A nanobody against a Nitrospira tetratricopeptide repeat protein

We start with a 122-residue nanobody whose three binding loops, the CDRs, rest on a largely helical face of a tetratricopeptide repeat protein from Nitrospira sp. All structures and binding effects here are computed rather than measured.

Here is the target, possibly one domain of the protein: MTIKNGDAPDNISCVNRLTIQDCLERLRQLTDTLALCPTDIITRCELAALLERLGQHEEALANWNAALSSQPNNLMAREGSARCRQWMGRSLQFPS

And here is the starting binder: QVQLQESGGGLVQAGGSLRLSCAASGTIRNALLMGWYRQAPGKERELVASILSKSLLDYADSVKGRFTISRDNAKNTVYLQMNSLKPEDTAVYYCAVIKNVDRIPRLGGGYWGQGTQVTVSS

Backbone model:
């Protein structure tokens, strides 16, 4: 295995052992892929999962829901959407 | 629009401490990346510290062990506690924010404050 620091490609690496630069690079890669292929469900779910682990629940929810627009029965995206909605429900304190 | 309001700079003796604050306002809640940069006269702007969302921190080697970055997501504010200050820490300190993932690939950067002067006398 010749993978260097900063070249780690898997999603576990971004949260558990990575620098901020590694996480930002992965986020850039995922968003670049989705700019070319907006309906790539695998990439969409990976982006949503990473955003959720970083505490970005509003953006994660938007990406889980984008995955569901393309594949309504995707279990990972349904579970992710539900988790993010629950988190945001606890955080909303304003009438509307 | 994000508006960044910095505070806490000033003049301090070597060995002293300062705490910088930067509040983000407008529509931003829970910004993705928040951080501090500094620029000394005649030098390029350099990263001092950054914090990604909640959990990942990064520091320039020159400030490790002396500076601590933190954030208060409820107040949408990032802090820089600067201890054991040295004359070489003298610079204008800028707050920087990247709001969300959509800004990472397109804009090449984030939002910046106007800067706050930190001067450390010997």
């Amino acid at each position: 295995m010749t993978i260097k620091n900063g070249d780690a490609p898997d999603n576990i690496s971004c949260v558990n052992r990575l620098t901020i630069q590694d996480c930002l690079e992965r986020l850039r890669q995922l968003t670049d892929t989705l700019a070319l292929c907006p309906t790539d469900i695998i990439t969409r779910c990976e982006l949503a999962a990473l955003l959720e682990r970083l505490g970005q629940h509003e953006e994660a929810l938007a990406n889980w829901n984008a995955a569901l627009s393309s594949q309504p029965n995707n279990l990972m995206a349904r579970e992710g959407s539900a988790r993010c909605r629950q988190w945001m429900g606890r955080s909303l304190q304003f009438p509307s | 629009q994000v508006q960044l309001q910095e505070s806490g700079g000033g003049l301090v003796q070597a060995g002293g401490s300062l705490r910088l604050s930067c509040a983000a306002s407008g529509t931003i809640r829970n910004a993705l990346l928040m951080g501090w940069y500094r620029q000394a006269p005649g030098k390029e702007r350099e990263l001092v510290a950054s914090i990604l969302s909640k959990s990942l921190l990064d520091y320039a080697d020159s400030v490790k062990g002396r500076f601590t970055i933190s954030r208060d997501n409820a107040k949408n504010t990032v802090y820089l506690q600067m201890n054991s200050l040295k004359p070489e820490d003298t610079a204008v300190y800028y707050c920087a924010v990247i709001k969300n993932v959509d800004r990472i690939p397109r804009l090449g950067g984030g939002y910046w404050g106007q800067g706050t002067q930190v001067t450390v006398s010997s």

Binder Leu33 and Leu52 lie against target Ile20, while binder Val101 and Ile104 cover target Leu24, Leu27 and Leu51. Beside this hydrophobic patch, hydrogen bonds tie CDR1 to target Gly55 and Gln56, and CDR3 to target Glu59. We compare each mutant with the parent sequence, meaning the best design so far.

Arginine in place of Pro105, in CDR3, shifts predicted binding favorably. Proline only grazes target Thr31, whereas the longer arginine lies against it, which may outweigh the hydrogen bond lost between binder Asn30 and target Gly55. We keep Arg105.

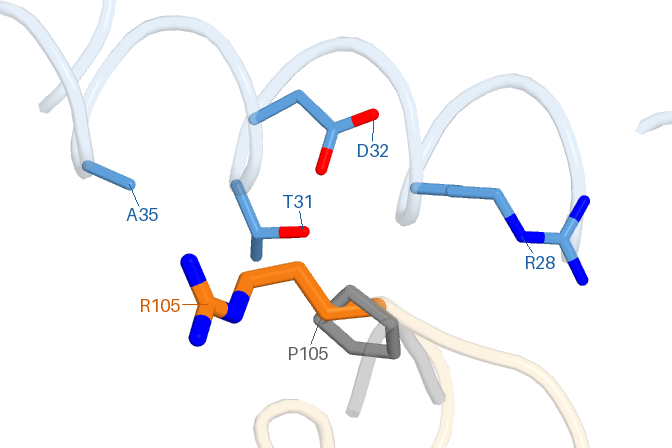
Arginine (orange) in place of Pro105 (gray), with target Arg28, Thr31, Asp32 and Ala35 in blue. Here and below, any dashes link polar atoms that lie close in one sampled model; the text follows the consensus of the predictions, so the two can differ.

Now isoleucine in place of Leu57 in CDR2 and leucine in place of Val101 in CDR3: predicted binding goes down, so neither stays. Position 57 remains peripheral. Leu101 reaches target Thr31 and Leu47 but gives up target Leu51 and its backbone hydrogen bond to target Glu59. Perhaps the larger side chain displaces the loop, since binder Ile104 also leaves target Leu24.

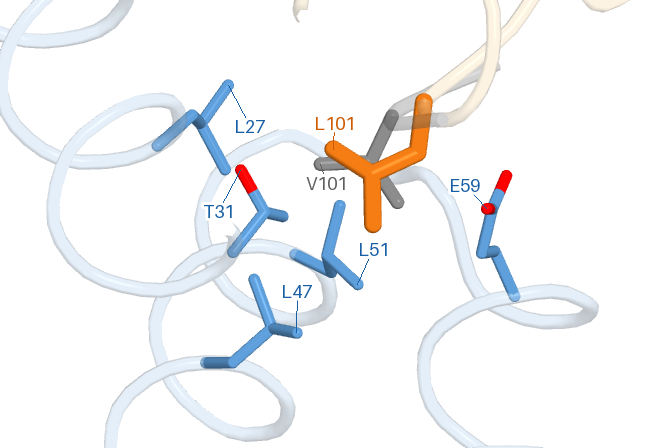
Leucine in place of Val101, among target Leu27, Thr31, Leu47, Leu51 and Glu59.

Glycine in place of Ser50, methionine in place of Leu56 and leucine in place of Asp102 together have essentially no effect on modelled binding. In CDR2, Met56 extends beyond target Ile20 to Leu18 and Cys23. But binder Asn30 loses its hydrogen bond to target Gln56, and binder Val101 leaves target Leu27. Gains and losses may cancel, and the parent sequence stands.

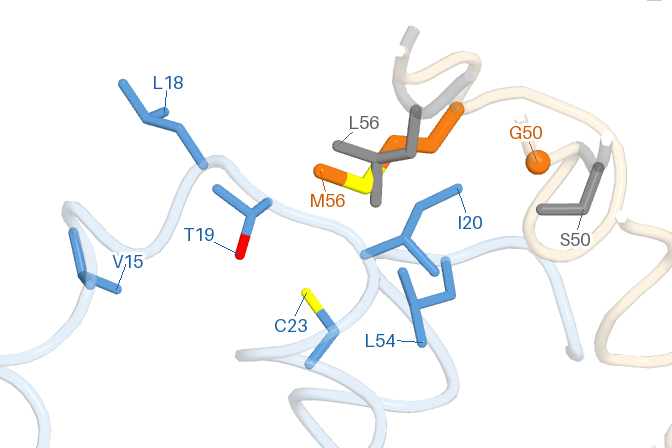
Methionine for Leu56 and glycine for Ser50, with target Leu18, Ile20 and Cys23.

With arginine in place of Leu33 in CDR1 and valine in place of Leu56, the binder is predicted to hold far less firmly, and we discard both. There is no reliable pose to inspect. Both leucines sit by target Ile20, so adding charge or shortening a side chain there could be responsible.

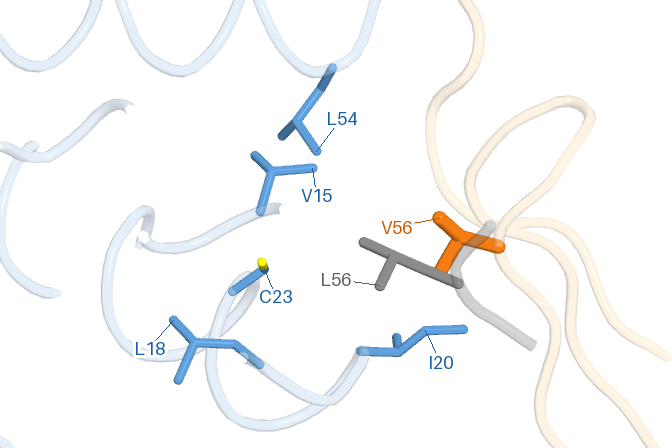
Valine for Leu56, laid onto the parent's pose near target Ile20 and Cys23.

Proline in place of Leu56, alone in the parent sequence, shifts computed binding very unfavorably and is dropped. The pose is again uncertain. Proline restricts the backbone and lacks leucine's reach toward target Ile20, and either could matter.

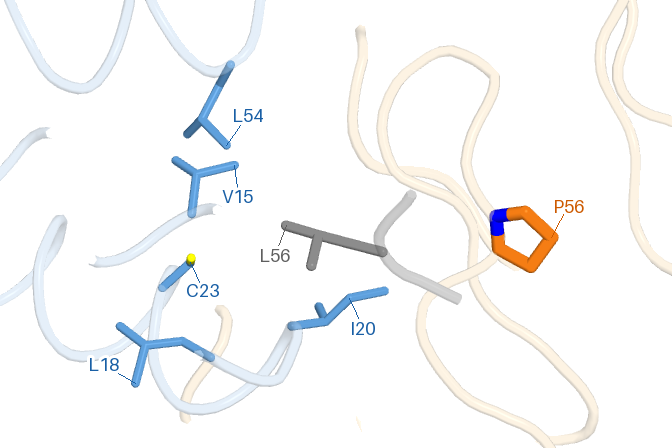
Proline for Leu56, laid onto the parent's pose near target Leu18 and Ile20.

Next, threonine in place of Ser53, glutamate in place of Leu56 and serine in place of Asp102: predicted binding falls steeply, with no dependable pose, and we keep none. Of the old residues, only Leu56 makes substantial contact, so I suspect the charge beside target Ile20, though this mutant cannot isolate it.

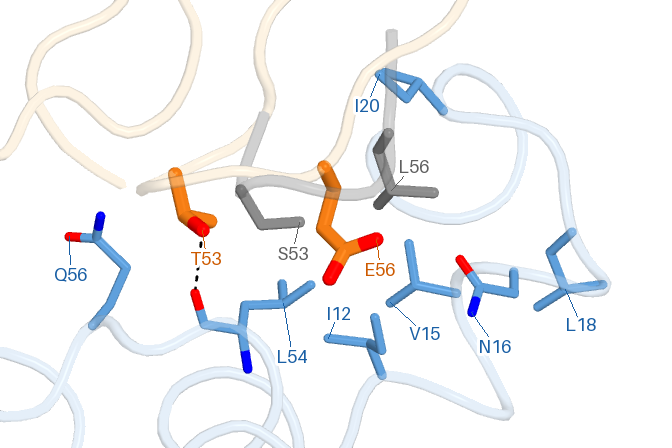
Glutamate for Leu56 and threonine for Ser53, with target Ile20, Leu54 and Gln56.

Leucine in place of Ile51, aspartate in place of Leu57 and methionine in place of Asn100 greatly weaken predicted binding, so the parent sequence stays. Originally the first two brush target Ile20 and the third rests on target Glu59. The mutant cannot be placed with confidence, leaving the cause open.

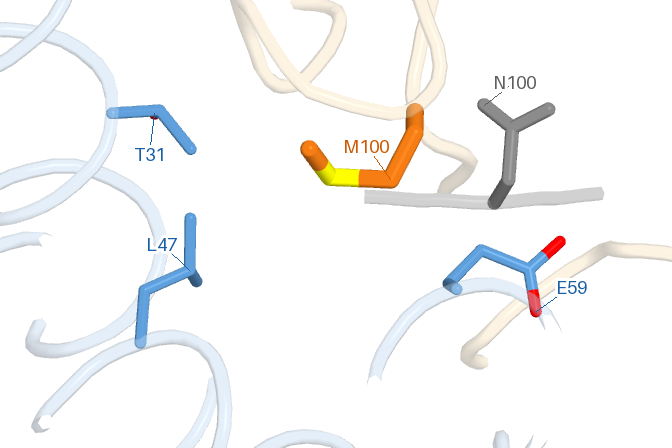
Methionine for Asn100, with target Thr31, Leu47 and Glu59.

With glycine in place of Ser53, methionine in place of Leu56 and leucine in place of Asp102, the binder is expected to hold more firmly. The flexible, nonpolar Met56 spreads over target Val15, Thr19, Ile20 and Cys23. Binder Lys54 gains a backbone-to-backbone hydrogen bond with target Leu54, perhaps because glycine lets CDR2 adjust, and Leu102 removes a negative charge near target Glu59. All three go forward and share the credit.

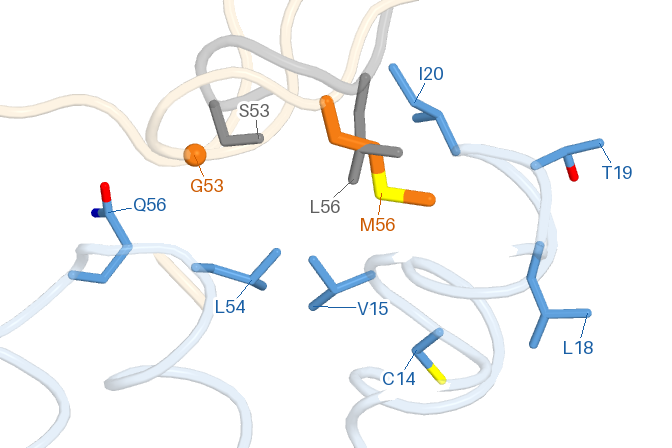
Methionine for Leu56 and glycine for Ser53, with target Val15, Thr19, Ile20 and Leu54.

Asparagine in place of Ala31, tyrosine in place of Leu57 and lysine in place of Leu102 move predicted binding unfavorably and are set aside. The Asn31 backbone gains a hydrogen bond to target Gln56, while the other two positions still hardly meet the target. These contacts don't explain the decline.

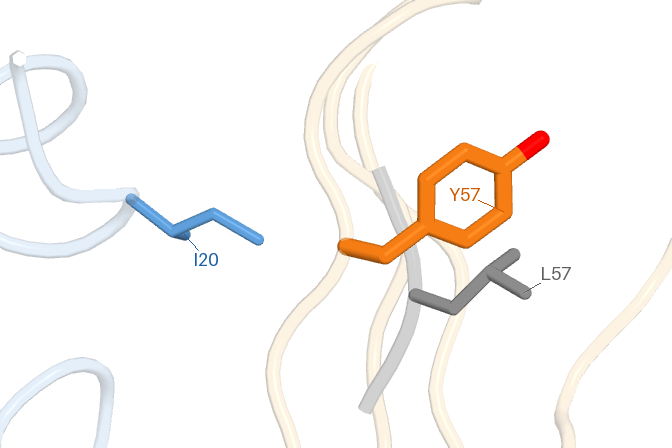
Tyrosine for Leu57, beside target Ile20.

Then serine in place of Lys54 and arginine in place of Met56: modelled binding is down, and neither is kept. Both hydrogen-bond to the target backbone, but position 56 loses its packing against target Val15, Thr19 and Cys23. Polar bonds may be poor compensation for that coverage.

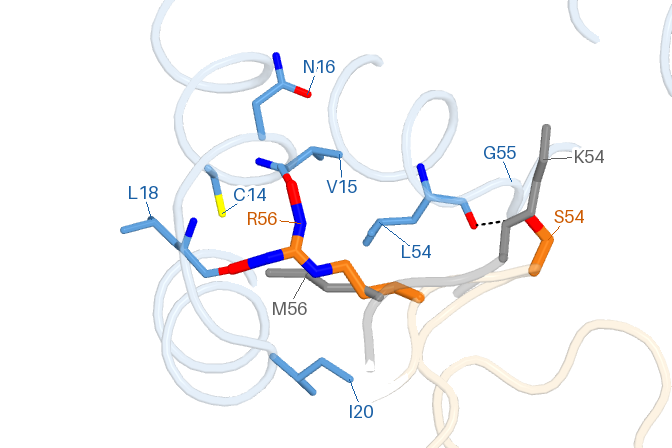
Arginine for Met56 and serine for Lys54, with target Leu18, Ile20 and Leu54.

Arginine in place of Ser55, in CDR2, weakens predicted binding, so serine stays. Serine has no lasting contact, while arginine bonds to the backbone of target Arg53 and leans on target Leu54. The cost seems to lie elsewhere: binder Leu32 leaves target Gln56, and binder Val101 loses target Thr31 and its hydrogen bond to target Glu59.

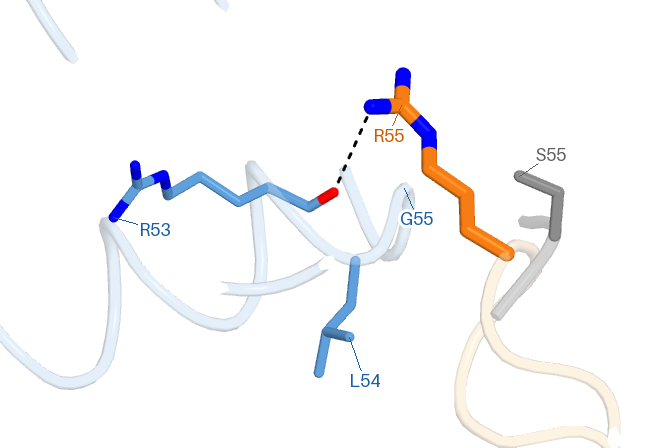
Arginine for Ser55, with target Arg53, Leu54 and Gly55.

With valine in place of Met34 in CDR1 and leucine in place of Ile104 in CDR3, the modelled grip is firmer, and both join the parent sequence. Position 34 has no consistent target contact either way, and Leu104 keeps target Leu24 and Leu27 while losing packing against Arg28. The contacts offer no clear reason for the gain.

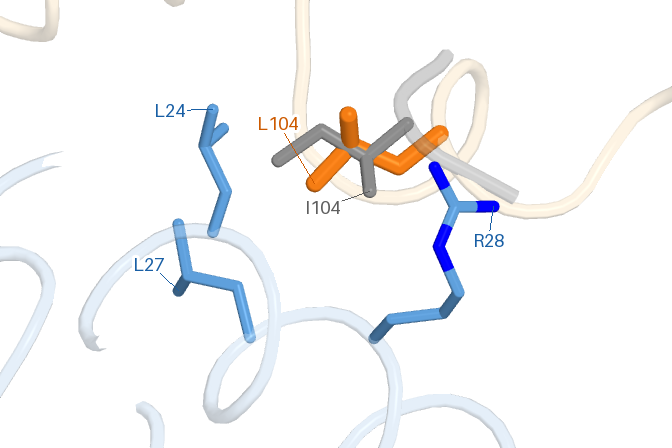
Leucine for Ile104, with target Leu24, Leu27 and Arg28.

Tyrosines in place of Asn30 and Leu32, with isoleucine in place of Leu52, shift predicted binding sharply for the worse and are rejected. The binder repositions, and neither tyrosine finds a steady partner. Asn30's hydrogen bonds to target Gln56 and Glu58 disappear, as does Leu32's packing, and Ile52 misses target Leu24. The aromatic rings may be too bulky here.

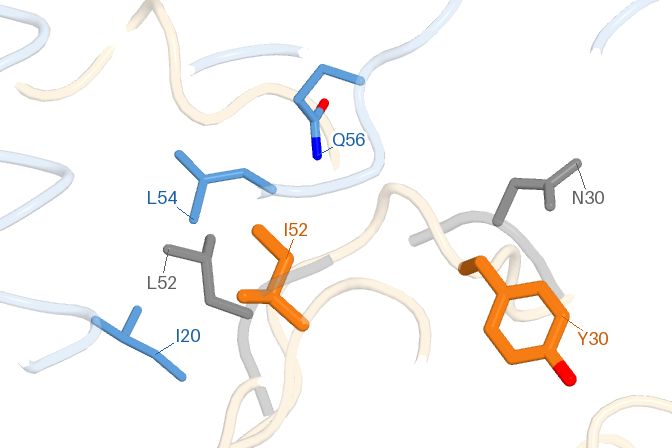
Isoleucine for Leu52 and tyrosine for Asn30 near target Ile20, Leu54 and Gln56, with the old binder laid onto the new pose.

Take just valine in place of Leu32: computed binding goes down, so we retain leucine. Leucine spans target Leu27 and Gln56, whereas valine merely skims target Gln56 and Glu59 in an altered pose. This position appears to need leucine's reach.

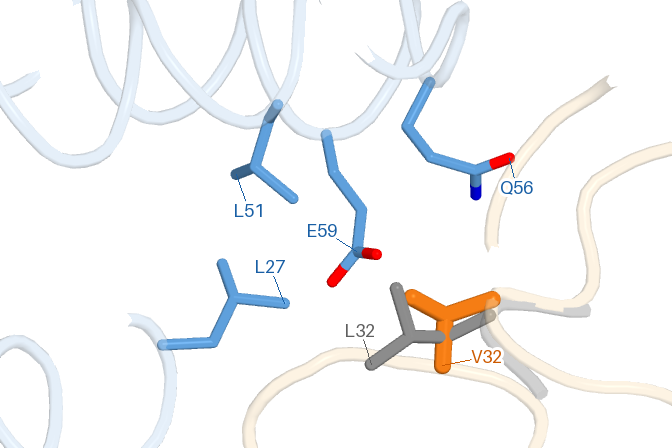
Valine for Leu32, with target Leu27, Gln56 and Glu59.

Glycine in place of Ser50, this time alone, improves predicted binding and is carried forward. Neither residue makes much contact with target Ile20, but removing the side chain seems to let others close in. The binder's framework Leu47 now meets that isoleucine, binder Asp58 hydrogen-bonds to its backbone, and binder Leu52 reaches target Cys23.

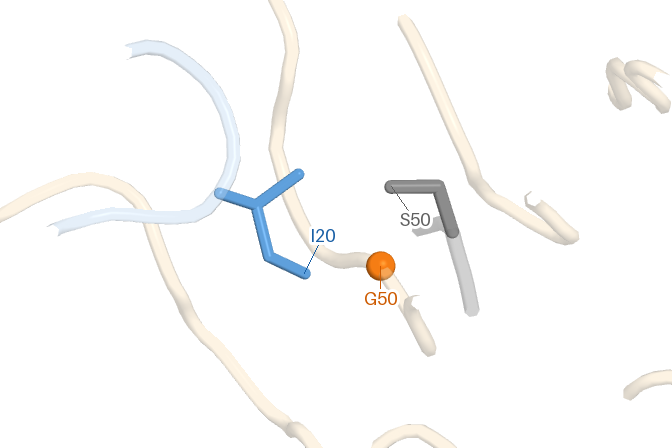
Glycine for Ser50, beside target Ile20.

With threonine in place of Gly50, histidine in place of Leu52 and alanine in place of Asp58, the predicted hold is far looser, and we keep none. No trustworthy pose emerges. Plausibly the site around target Ile20 suffers from added bulk, the loss of a nonpolar leucine and the removal of aspartate's hydrogen bond.

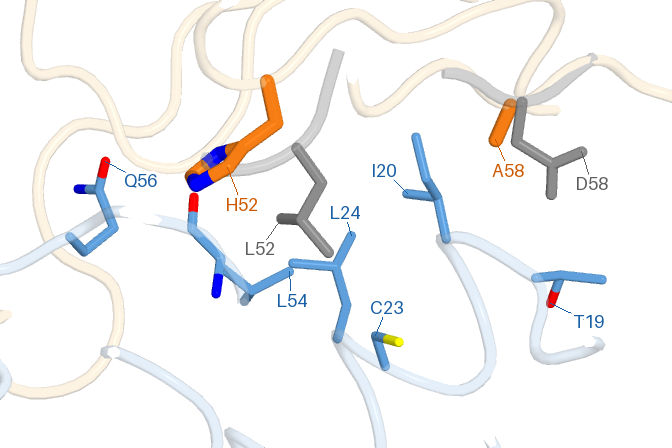
Histidine for Leu52 and alanine for Asp58, laid onto the parent's pose near target Thr19, Ile20, Cys23 and Leu24.

Serine in place of Gly50, glycine in place of Lys54 and serine in place of Asn100 shift expected binding very unfavorably, leaving the parent sequence unchanged. The contacts that arrived with Gly50 vanish, suggesting that serine gets in the way. Gly54 also loses lysine's packing against target Gly55, although its backbone hydrogen bond survives, so the blame may be shared.

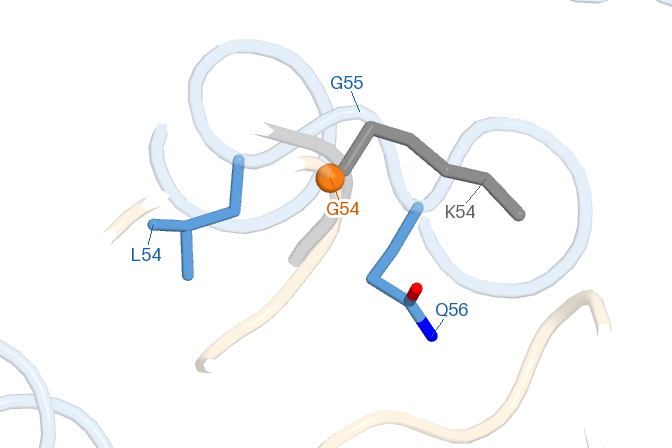
Glycine for Lys54, with target Leu54, Gly55 and Gln56.

Now arginine in place of Ser55, serine in place of Arg103 and tyrosine in place of Gly110: predicted binding goes up, and we keep all three. Unlike serine, Arg55 bonds to the backbone of target Glu52, Arg53 and Leu54, at a helix end where carbonyls suit a positive side chain. In CDR3, position 103 still lacks a steady partner, Tyr110 now grazes target Leu24, and binder Ile98 settles against that leucine. Arg55 alone lowered predicted binding earlier, so its companions or the changed parent sequence presumably matter.

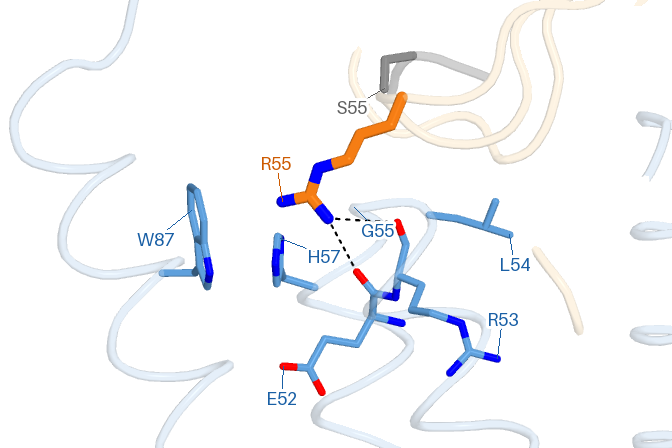
Arginine for Ser55, with target Glu52, Arg53 and Leu54.

That mutant is the best design overall, with a confidently modelled interface and far better predicted binding than the start. Its sequence is: QVQLQESGGGLVQAGGSLRLSCAASGTIRNALLVGWYRQAPGKERELVAGILGKRMLDYADSVKGRFTISRDNAKNTVYLQMNSLKPEDTAVYYCAVIKNVLSLRRLGGYYWGQGTQVTVSS

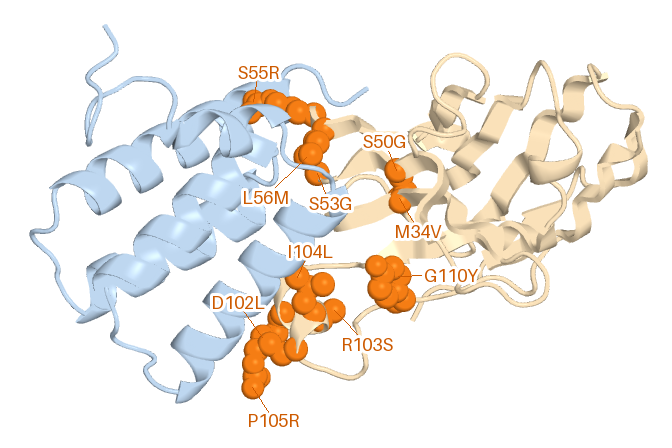
The final complex, with the target pale blue, the binder pale orange and side chains that differ from the start as orange spheres.

So what does this target want? The predictions favor aliphatic cover around target Ile20, Cys23, Leu24 and Leu27, supplied by binder Leu32, Leu33, Leu47, Leu52, Met56, Ile98, Val101 and Leu104, with Gly50 apparently making room. Around that core they favor polar anchors: binder Asp58, Arg55 and the Lys54 backbone bond to the target backbone, the backbones of binder Asn30 and Val101 bond to target Gln56 and Glu59, and binder Arg105 rests on target Thr31 and forms a salt bridge with target Asp32.

On the binder, the predictions argue against proline at 56 and a shorter side chain at 32. Less certainly, because those mutations came in groups, they disfavor charge at 33 or 56, aromatic rings at 30, 32 or 52, and extra bulk at 101. And they suggest judging each new contact by what the rest of the interface gives up to make it.